Biochemist: The target is a CpcT/CpeT family chromophore lyase from an unclassified Aureispira, possibly just one domain: MKKCNLKKVLLGILCCSLIACQKGRSLSNASKLSTENKETYLMSKTSLERLILMQEGLFTLYLPSRTEALRLKSGDSLMVFSKQFGDRDKDGYWLYQKMYMSSFPEEPLSVGFLKFSKITRDSFVAQQYTSQEDYKSADINPEILAEVEFKNLELGDCDIIFKKIGQLEFRGQTDTCIINHEGGAVQITSNTYHIASDGFNVKTNHYKKKEGKIVYDSFGDAYFHYNNKK

The starting design is an 86-residue minibinder: MKSFEEKMDEIFDRVLEELKDELEFLSDEQLEKFKKIFERMKNNPEYMKKYEKASKTLSLKEIFLELLSHFLKIAEVAAPFDFPKR

Backbone model:
Amino acid sequence: MKKCNLKKVLLGILCCSLIACQKGRSLSNASKLSTENKETYLMSKTSLERLILMQEGLFTLYLPSRTEALRLKSGDSLMVFSKQFGDRDKDGYWLYQKMYMSSFPEEPLSVGFLKFSKITRDSFVAQQYTSQEDYKSADINPEILAEVEFKNLELGDCDIIFKKIGQLEFRGQTDTCIINHEGGAVQITSNTYHIASDGFNVKTNHYKKKEGKIVYDSFGDAYFHYNNKK
Amino acid sequence: MKSFEEKMDEIFDRVLEELKDELEFLSDEQLEKFKKIFERMKNNPEYMKKYEKASKTLSLKEIFLELLSHFLKIAEVAAPFDFPKR
Repeated sequence: MKKCNLKKVLLGILCCSLIACQKGRSLSNASKLSTENKETYLMSKTSLERLILMQEGLFTLYLPSRTEALRLKSGDSLMVFSKQFGDRDKDGYWLYQKMYMSSFPEEPLSVGFLKFSKITRDSFVAQQYTSQEDYKSADINPEILAEVEFKNLELGDCDIIFKKIGQLEFRGQTDTCIINHEGGAVQITSNTYHIASDGFNVKTNHYKKKEGKIVYDSFGDAYFHYNNKK
Repeated sequence: MKSFEEKMDEIFDRVLEELKDELEFLSDEQLEKFKKIFERMKNNPEYMKKYEKASKTLSLKEIFLELLSHFLKIAEVAAPFDFPKR
């Protein structure tokens, strides 16, 4: 009697464990398969293509805040949307980029374009461009990117030098970038990028002029996680 | 008396003036973007309900400073995406 009941209890425990393991394995397997499919696709590409593809899509920074007490948290994500466009052979390698607050996608913080070029087998440059024409809706309607006239894009003076540091890993660095804003404000930065398969990190040193000298002011550090959105 | 929205407008103007020196690193364009975001939040009934509910435990100045703190953090990390012009 007791021996038979113990075996039934052990079998019941085993079945519950198998259900829990299968549920956990199913979630892990789905995540692993998605990751392996992305990595397999990327590994079929050149290093320059991987650098650009790893920045394409939708990325999210969740902002820490005290807004949990205000129940505003759902509106406080910072989004980066990027999409390749143009004819690679004719136009080169171009990436559209839009940064916006998730609650205000129609008023982006920035819209711009990156042109990628190979320097060596393991190094690349991204040149930064702006347009006076309005492309802020290209995340919803990417067809408008076909209307871009590349001759009308305005090159900025803040090239990003990327270096391959692994098969699916790149480091980017700008020199000191000086941005003169209307009204006389001057923004002085130096940026470091780390591109990985799950997202990208940007670290920014901010500087200001004080008594005719450029001095360190503050530091920005943000990790934008890849959002698996179709 | 004044509506909650009118109280929010008065606090917005007052706090921006009080922090004028602390905000001088922001461009006019960045300040205008912040003002537009604040106007959109004011005109969103769900946001206004949340702010009004929060005002039972927080001052309007504390609510505004939380919003400004978020904007300042965004400005700090968004600089690399401000594509430089010549």

Structural biologist: Every structure and outcome here is computed, not measured.

Biochemist: What do the binder swaps p.Arg40Lys in helix 2 and p.Lys50Arg in helix 3 do to the interaction?

Structural biologist: The starting design has no reliable placement on the target, so the old contacts are unknown. Nothing notable is predicted, and the start remains the working design. The mutant is equally unsettled; both swaps conserve positive charge, which may be why little changes.

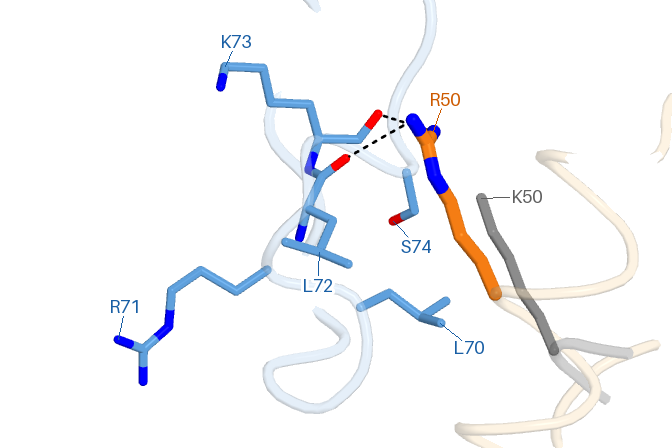
Binder p.Lys50Arg near target Leu70, Arg71 and Leu72, with the old side chain gray, the new one orange and target residues blue. Each close-up shows one of several predicted models, with close polar atoms joined by dashes; a bond that most other predictions lack is treated as absent in the text.

Biochemist: Briefly, p.Arg40Lys alone and binding?

Structural biologist: No predicted effect, so it isn't kept. Neither version docks convincingly enough to compare contacts.

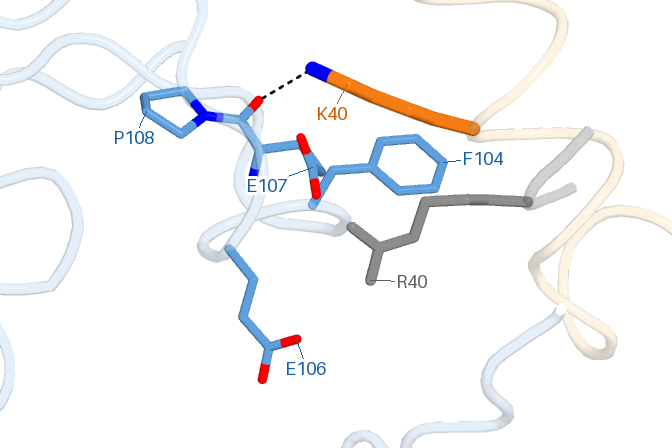
Binder p.Arg40Lys near target Phe104, Glu106 and Glu107.

Biochemist: Are p.Glu66Asp and p.Lys73Leu in helix 4, with p.Phe83Leu and p.Pro84Ile in the tail loop, an upgrade?

Structural biologist: No, a predicted downgrade. The placement is uncertain before and after, so contacts can't explain it.

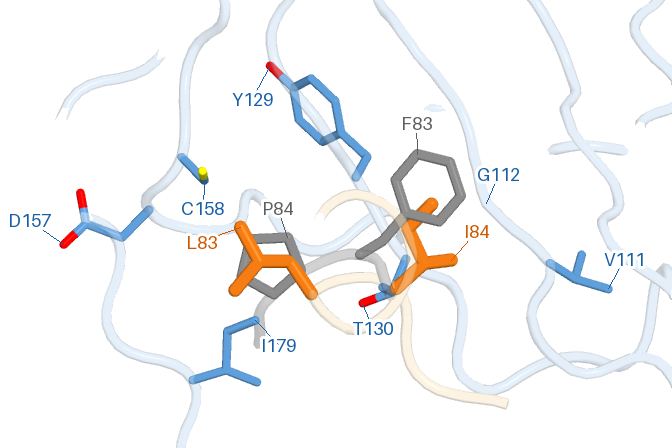
Binder p.Phe83Leu and p.Pro84Ile near target Tyr129, Thr130 and Ile179.

Biochemist: Is p.Glu66Gln with p.Phe83Trp tolerated without loss of affinity?

Structural biologist: No, predicted affinity falls. With still no trustworthy pose, I can't blame either swap.

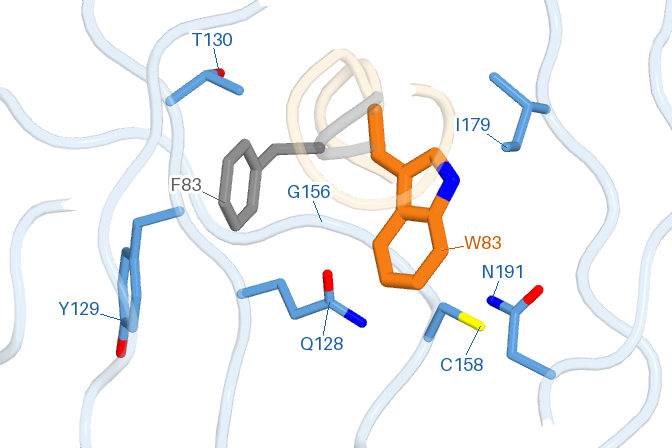
Binder p.Phe83Trp near target Gln128, Tyr129 and Thr130.

Biochemist: What do p.Lys33Arg in helix 2 and p.Lys73Tyr do to the interaction?

Structural biologist: Neither lysine has known partners. The pair tightens the predicted interaction, and this mutant becomes the working design. A credible pose appears: binder Arg33 lies against target Leu109 and hydrogen-bonds to its backbone, while binder Tyr73 rests on target Leu63 and Pro64. Anchoring two helices may settle the binder, though the credit can't be divided.

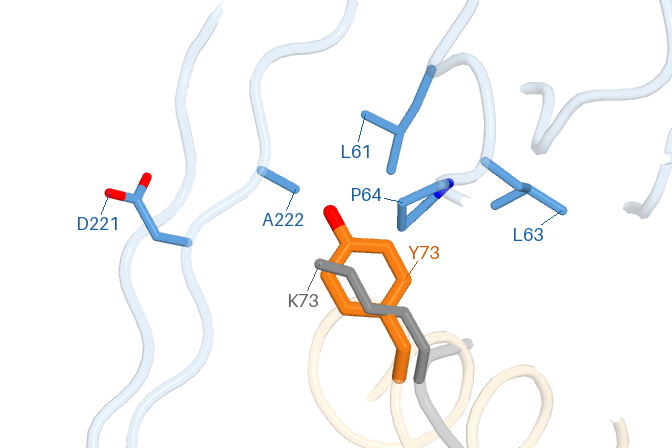
Binder p.Lys73Tyr near target Leu61, Leu63 and Pro64.

Biochemist: Briefly, p.Tyr51Phe in helix 3 plus p.Pro84Ser?

Structural biologist: Binder Tyr51 touches target Leu70, and binder Pro84 touches target Gln128, Gly156, Cys158 and Ile179. The pair improves predicted binding and is carried forward. Yet the new phenylalanine has no stable partner, and the serine only grazes target Thr130 and Ile179. The binder shifts, bringing its Ile74 and Ala78 onto target Leu109 and its Val77 onto target Leu78, while its Phe83 leaves target Thr130. Better hydrophobic seating of helix 4 probably outweighs the local losses.

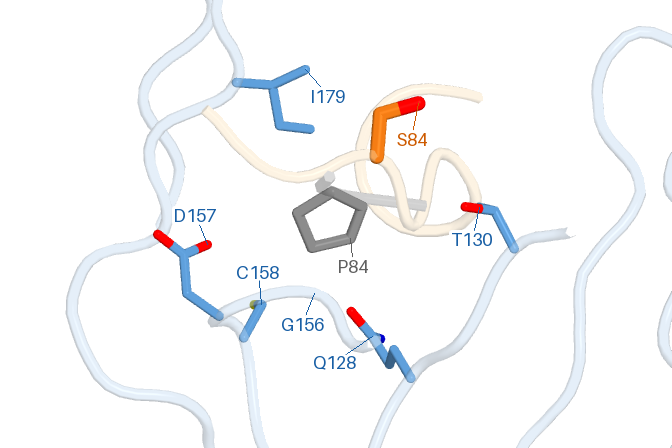
Binder p.Pro84Ser near target Gln128, Thr130 and Ile179.

Biochemist: Is p.Glu76Asp in helix 4 an upgrade over that working design?

Structural biologist: Binder Glu76 meets target His206 through packing and a backbone hydrogen bond, and also bonds to target Ser218. It's a predicted sideways move, and isn't adopted. The shorter aspartate loses only the serine bond, suggesting that bond is worth little.

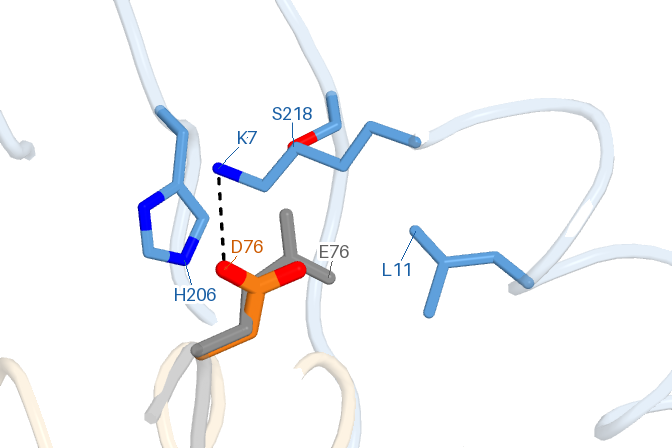
Binder p.Glu76Asp near target His206 and Ser218.

Biochemist: Does affinity tolerate p.Tyr47Gln, p.His70Val, p.Glu76Tyr and p.Asp82Tyr together?

Structural biologist: Binder Tyr47, in helix 3, touches target Leu72 and hydrogen-bonds to target Ser103. The helix 4 histidine brushes target Leu14 and Pro64, the glutamate holds target His206 and Ser218, and the tail aspartate meets target Ile179. Predicted affinity drops. Binder Tyr76 keeps the old partners and Tyr82 adds target Ser110 and His181, but the glutamine makes only glancing contact and the valine nothing steady. The pose moves, pulling binder Val77 and Ala78 off their target leucines and binder Met41 off target Phe104, which may cost more than the new contacts repay.

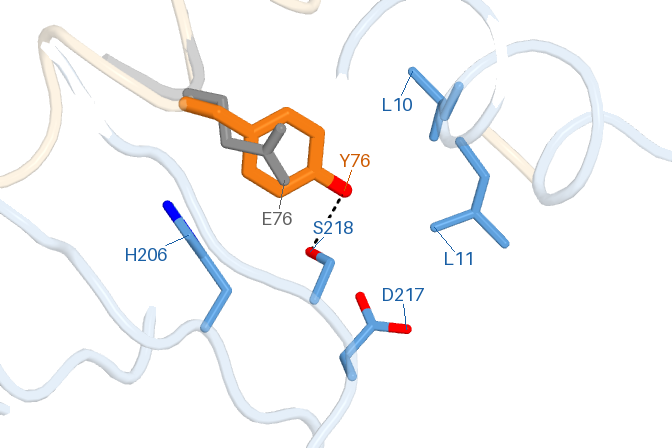
Binder p.Glu76Tyr near target His206, Asp217 and Ser218.

Biochemist: Binder Ala78, in helix 4, sits against target Leu109. What does p.Ala78Leu do to the interaction?

Structural biologist: It loosens the predicted interaction drastically, and no dependable pose survives. Leucine suits a greasy surface chemically, but there is probably room here for little more than a methyl group.

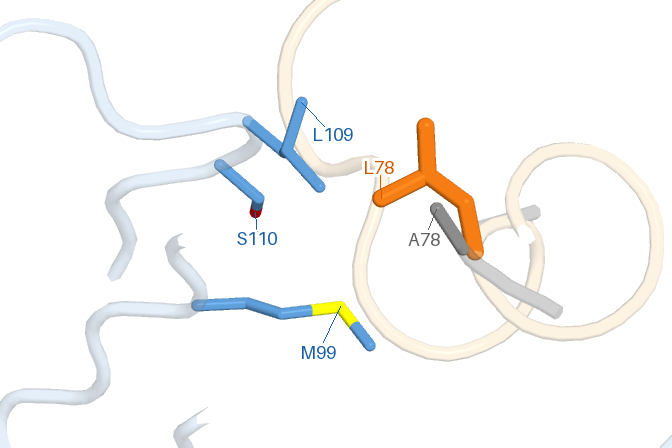
Binder p.Ala78Leu near target Met99, Leu109 and Ser110.

Biochemist: Back to binder Tyr47, with its target partners Leu72 and Ser103. Briefly, p.Tyr47Phe and binding?

Structural biologist: No real effect is predicted, so tyrosine stays. Removing the hydroxyl removes the hydrogen bond, and the ring just skims target Leu72, while binder Arg86 picks up target Asn180. That bond looks dispensable.

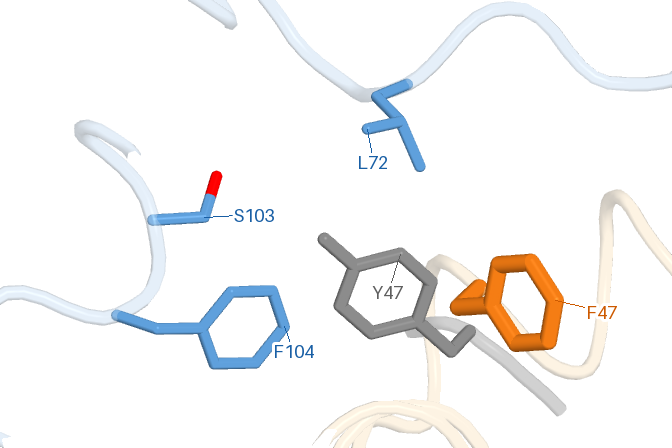
Binder p.Tyr47Phe near target Leu72, Ser103 and Phe104.

Biochemist: Binder Val77, in helix 4, leans on target Leu78. Is p.Val77Leu an upgrade?

Structural biologist: Yes, a predicted upgrade, and it joins the working design. Leucine keeps the same partner, and its longer reach may fill the space better. Elsewhere, binder Arg33 gains a hydrogen bond to the backbone of target Pro108, and binder Lys50 reaches target Leu72, so some benefit may be indirect.

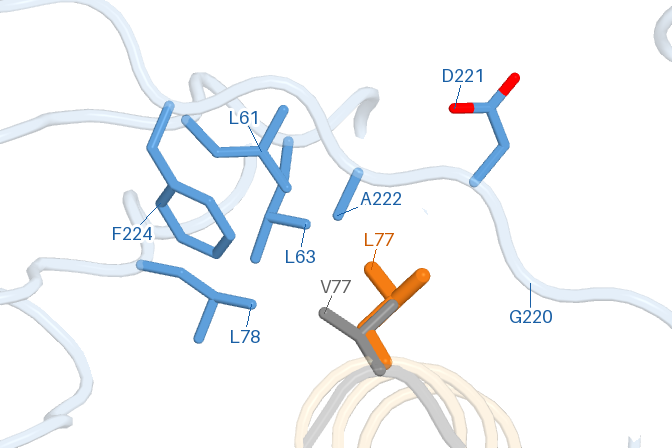
Binder p.Val77Leu near target Leu61, Leu63 and Leu78.

Biochemist: Is p.Arg40Lys with p.Pro80Ala tolerated without loss of affinity?

Structural biologist: Binder Arg40 lies against target Phe104, Glu106 and Glu107, forming a salt bridge with the last. Binder Pro80, late in helix 4, nestles against target Asn191, Val202 and Thr204. Affinity is predicted to fall. The lysine moves the bridge to target Glu106; the alanine touches target Tyr193 and Val202, with a backbone hydrogen bond to the tyrosine. Despite gains nearby, binder Ala78 loses target Leu109 and binder Phe81 loses target Phe224. I suspect the missing proline ring, since the lysine swap alone is neutral, although only in the unsettled starting design.

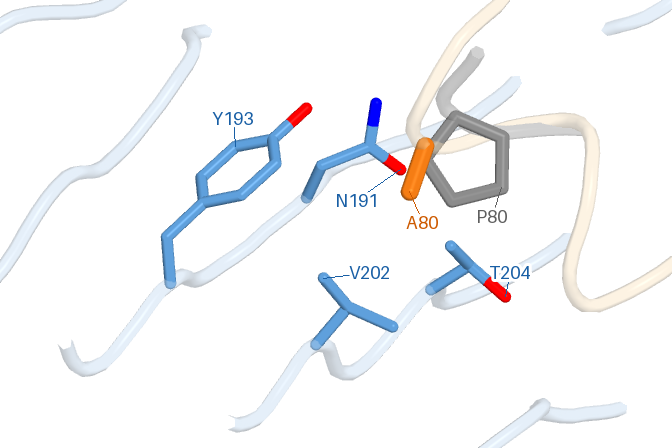
Binder p.Pro80Ala near target Asn191, Tyr193, Val202 and Thr204.

Biochemist: What do p.Lys36Arg, p.Arg40Lys, p.Lys50Ala and p.Glu76Asp do together?

Structural biologist: Binder Lys36, in helix 2, touches target Glu107, the salt-bridge partner of binder Arg40. Binder Lys50 touches target Leu72, and the glutamate holds target His206 and Ser218. The modelled interaction tightens, and all four are kept. Binder Arg36 now bridges to target Glu107 and binder Lys40 to target Glu106. The alanine makes little contact, the aspartate retains target His206, and binder Tyr47 settles on target Leu72. Giving each target glutamate its own positive partner is a plausible reason, but no mutant isolates it.

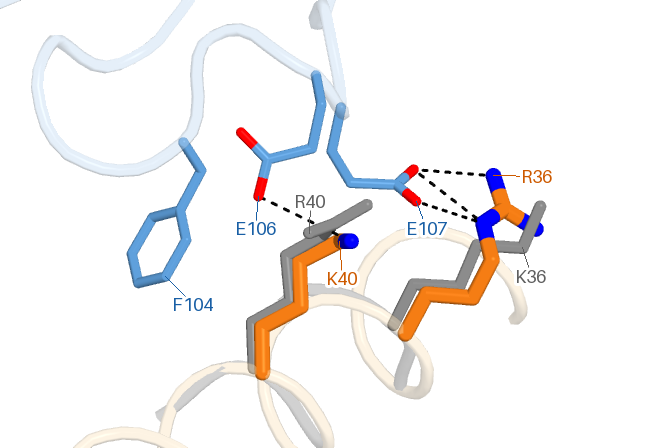
Binder p.Arg40Lys and p.Lys36Arg near target Phe104, Glu106 and Glu107.

Biochemist: Briefly, binding with p.Glu46Asp, p.Ile63Ala, p.Phe71Asn and p.Phe83Met?

Structural biologist: Binder Glu46, in helix 3, has no regular partner. In helix 4, the isoleucine touches target Leu70 and the phenylalanine target Met101, while binder Phe83 fits among target Gly112, Phe113, Leu114, Gln128 and Tyr129. Predicted binding is severely impaired, and the pose becomes unreliable. Disturbing three hydrophobic contacts at once is the likely cause, though I can't say which matters most.

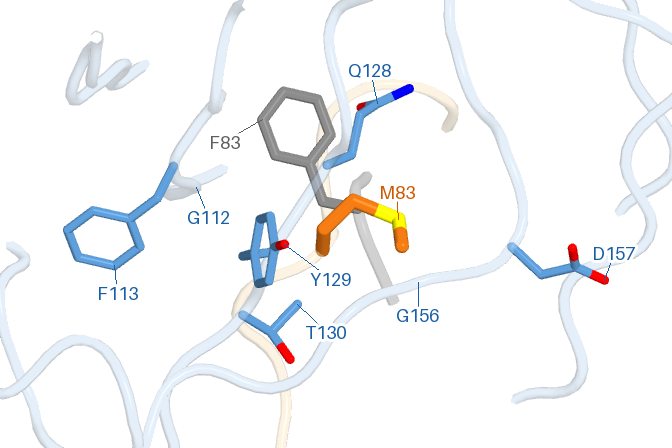
Binder p.Phe83Met near target Gly112, Phe113, Gln128 and Tyr129.

Biochemist: Binder Tyr47 now touches target Leu72 and Phe104 and bonds to target Ser103. Is p.Tyr47His an upgrade?

Structural biologist: No, it's a predicted sideways move, so the working design stands. Histidine keeps only target Phe104, and binder Asp76 loses its backbone hydrogen bond to target His206. A smaller ring apparently suffices here.

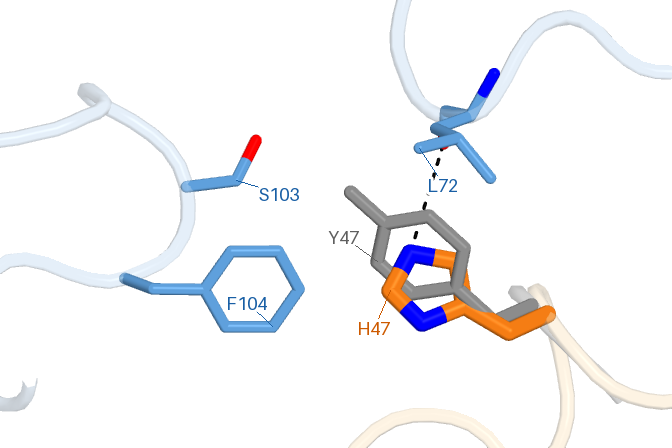
Binder p.Tyr47His near target Leu72, Ser103 and Phe104.

Biochemist: Is moving the helix 4 proline, through p.Ala79Pro and p.Pro80Ala, tolerated?

Structural biologist: Binder Ala79 makes a backbone hydrogen bond to target Gln187, and the proline still sits on target Asn191, Val202 and Thr204. Predicted affinity falls steeply. The new proline meets target Thr189, Thr204 and His206, and the two positions form backbone bonds to target Asn191 and Tyr193. Farther off, some polar contacts appear, but binder Ile37, Leu67 and Tyr73 each lose packing. Proline restricts the backbone, so relocating it may distort the helix end and the wider fit.

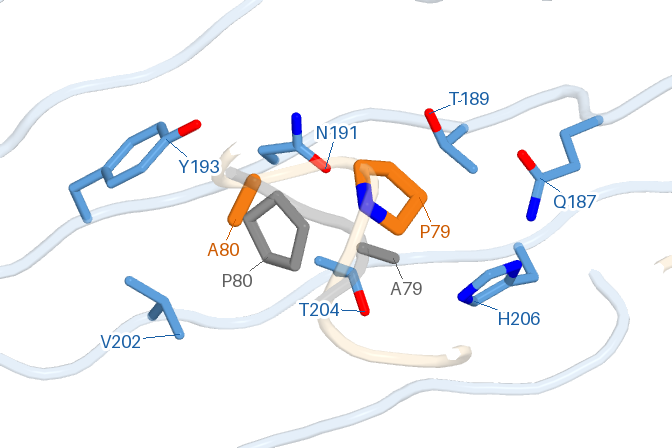
Binder p.Ala79Pro and p.Pro80Ala near target Gln187, Asn191, Tyr193 and Thr204.

Biochemist: What does p.Tyr47His do to the interaction alongside p.Lys53Glu, also in helix 3?

Structural biologist: The tyrosine has its same three partners, and binder Lys53 has no lasting contact. The predicted interaction loosens greatly. Histidine touches target Leu72 and Phe104, the glutamate finds no stable partner, and binder Asp82 and Arg86 lose target Ile179 and Ile178, respectively. Since histidine alone is neutral, suspicion falls on the charge reversal or the combination. Longer-range electrostatics might matter, but the local contacts don't explain so large a drop.

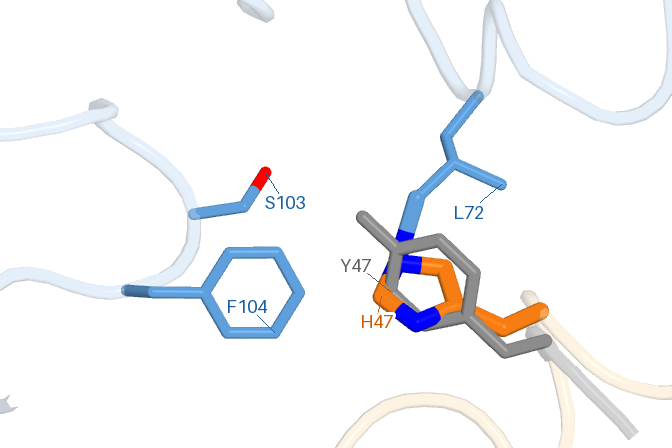
Binder p.Tyr47His beside target Leu72, Ser103 and Phe104.

Biochemist: Briefly, binding with p.Ser3Thr, p.Tyr73Phe, p.Pro80Ala and p.Arg86Asn?

Structural biologist: Binder Ser3, in the opening loop, has no steady partner. The tyrosine touches target Pro64 and Arg66, the proline its usual patch, and the tail arginine target Ile178 and Ile179. Predicted binding is badly impaired. Threonine stays unengaged, phenylalanine moves to target Leu61 and Leu63, alanine bonds to target Tyr193, and asparagine scarcely reaches the isoleucines. Despite some new contacts, binder Leu77 loses target Leu78, and binder Ala78 loses target Met99 and Leu109. Helix 4 seems to lose its seating, though no single swap can be blamed.

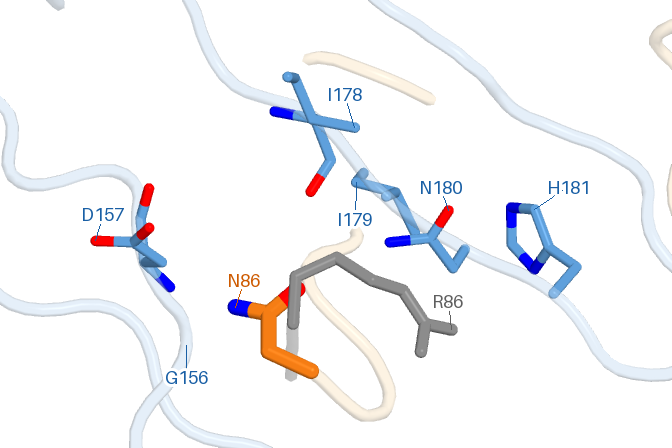
Binder p.Arg86Asn near target Ile178, Ile179 and Asn180.

Biochemist: Which design comes out best overall?

Structural biologist: The working design carrying p.Lys33Arg, p.Lys36Arg, p.Arg40Lys, p.Lys50Ala, p.Tyr51Phe, p.Lys73Tyr, p.Glu76Asp, p.Val77Leu and p.Pro84Ser. It has a confidently modelled interface and is predicted to bind far better than the start: MKSFEEKMDEIFDRVLEELKDELEFLSDEQLERFKRIFEKMKNNPEYMKAFEKASKTLSLKEIFLELLSHFLYIADLAAPFDFSKR

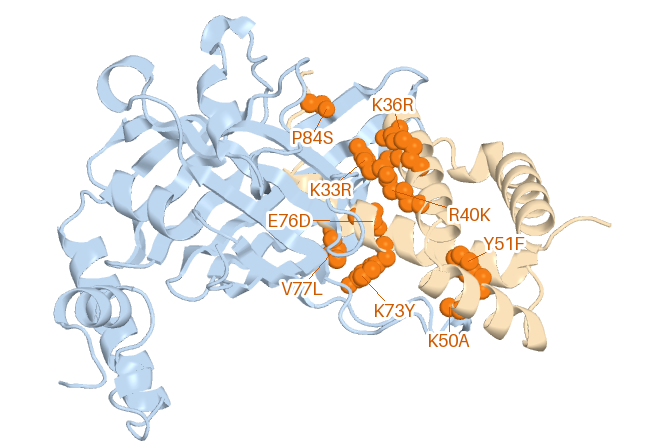
The whole final complex, with the target pale blue, the binder pale orange and side chains that differ from the start as orange spheres.

Biochemist: So what does this target want from a binder?

Structural biologist: The predictions favor a closely fitted, mostly hydrophobic helix 4. That means tyrosine at binder position 73 against target Pro64, isoleucine at 74 against target Leu63, Met101 and Leu109, leucine at 77 against target Leu78, a small alanine at 78 and proline at 80. Binder Phe81 and Phe83 make broad aromatic contacts, and binder Ile63 and Phe71 cover target Leu70 and Met101, though none of these four is changed alone.

On helix 2, they favor positive side chains at 36 and 40 facing target Glu107 and Glu106, and arginine at 33 reaching the target backbone. Serine at 84 and phenylalanine at 51 are favored as a pair. Binder position 47 accepts several rings, and 76 either acid.

They disfavor bulk at binder position 78, stripping several hydrophobic contacts together, and probably a negative charge at 53. Every mutant lacking binder Pro80 also fares worse, always alongside other swaps, so the predictions favor leaving that proline in place.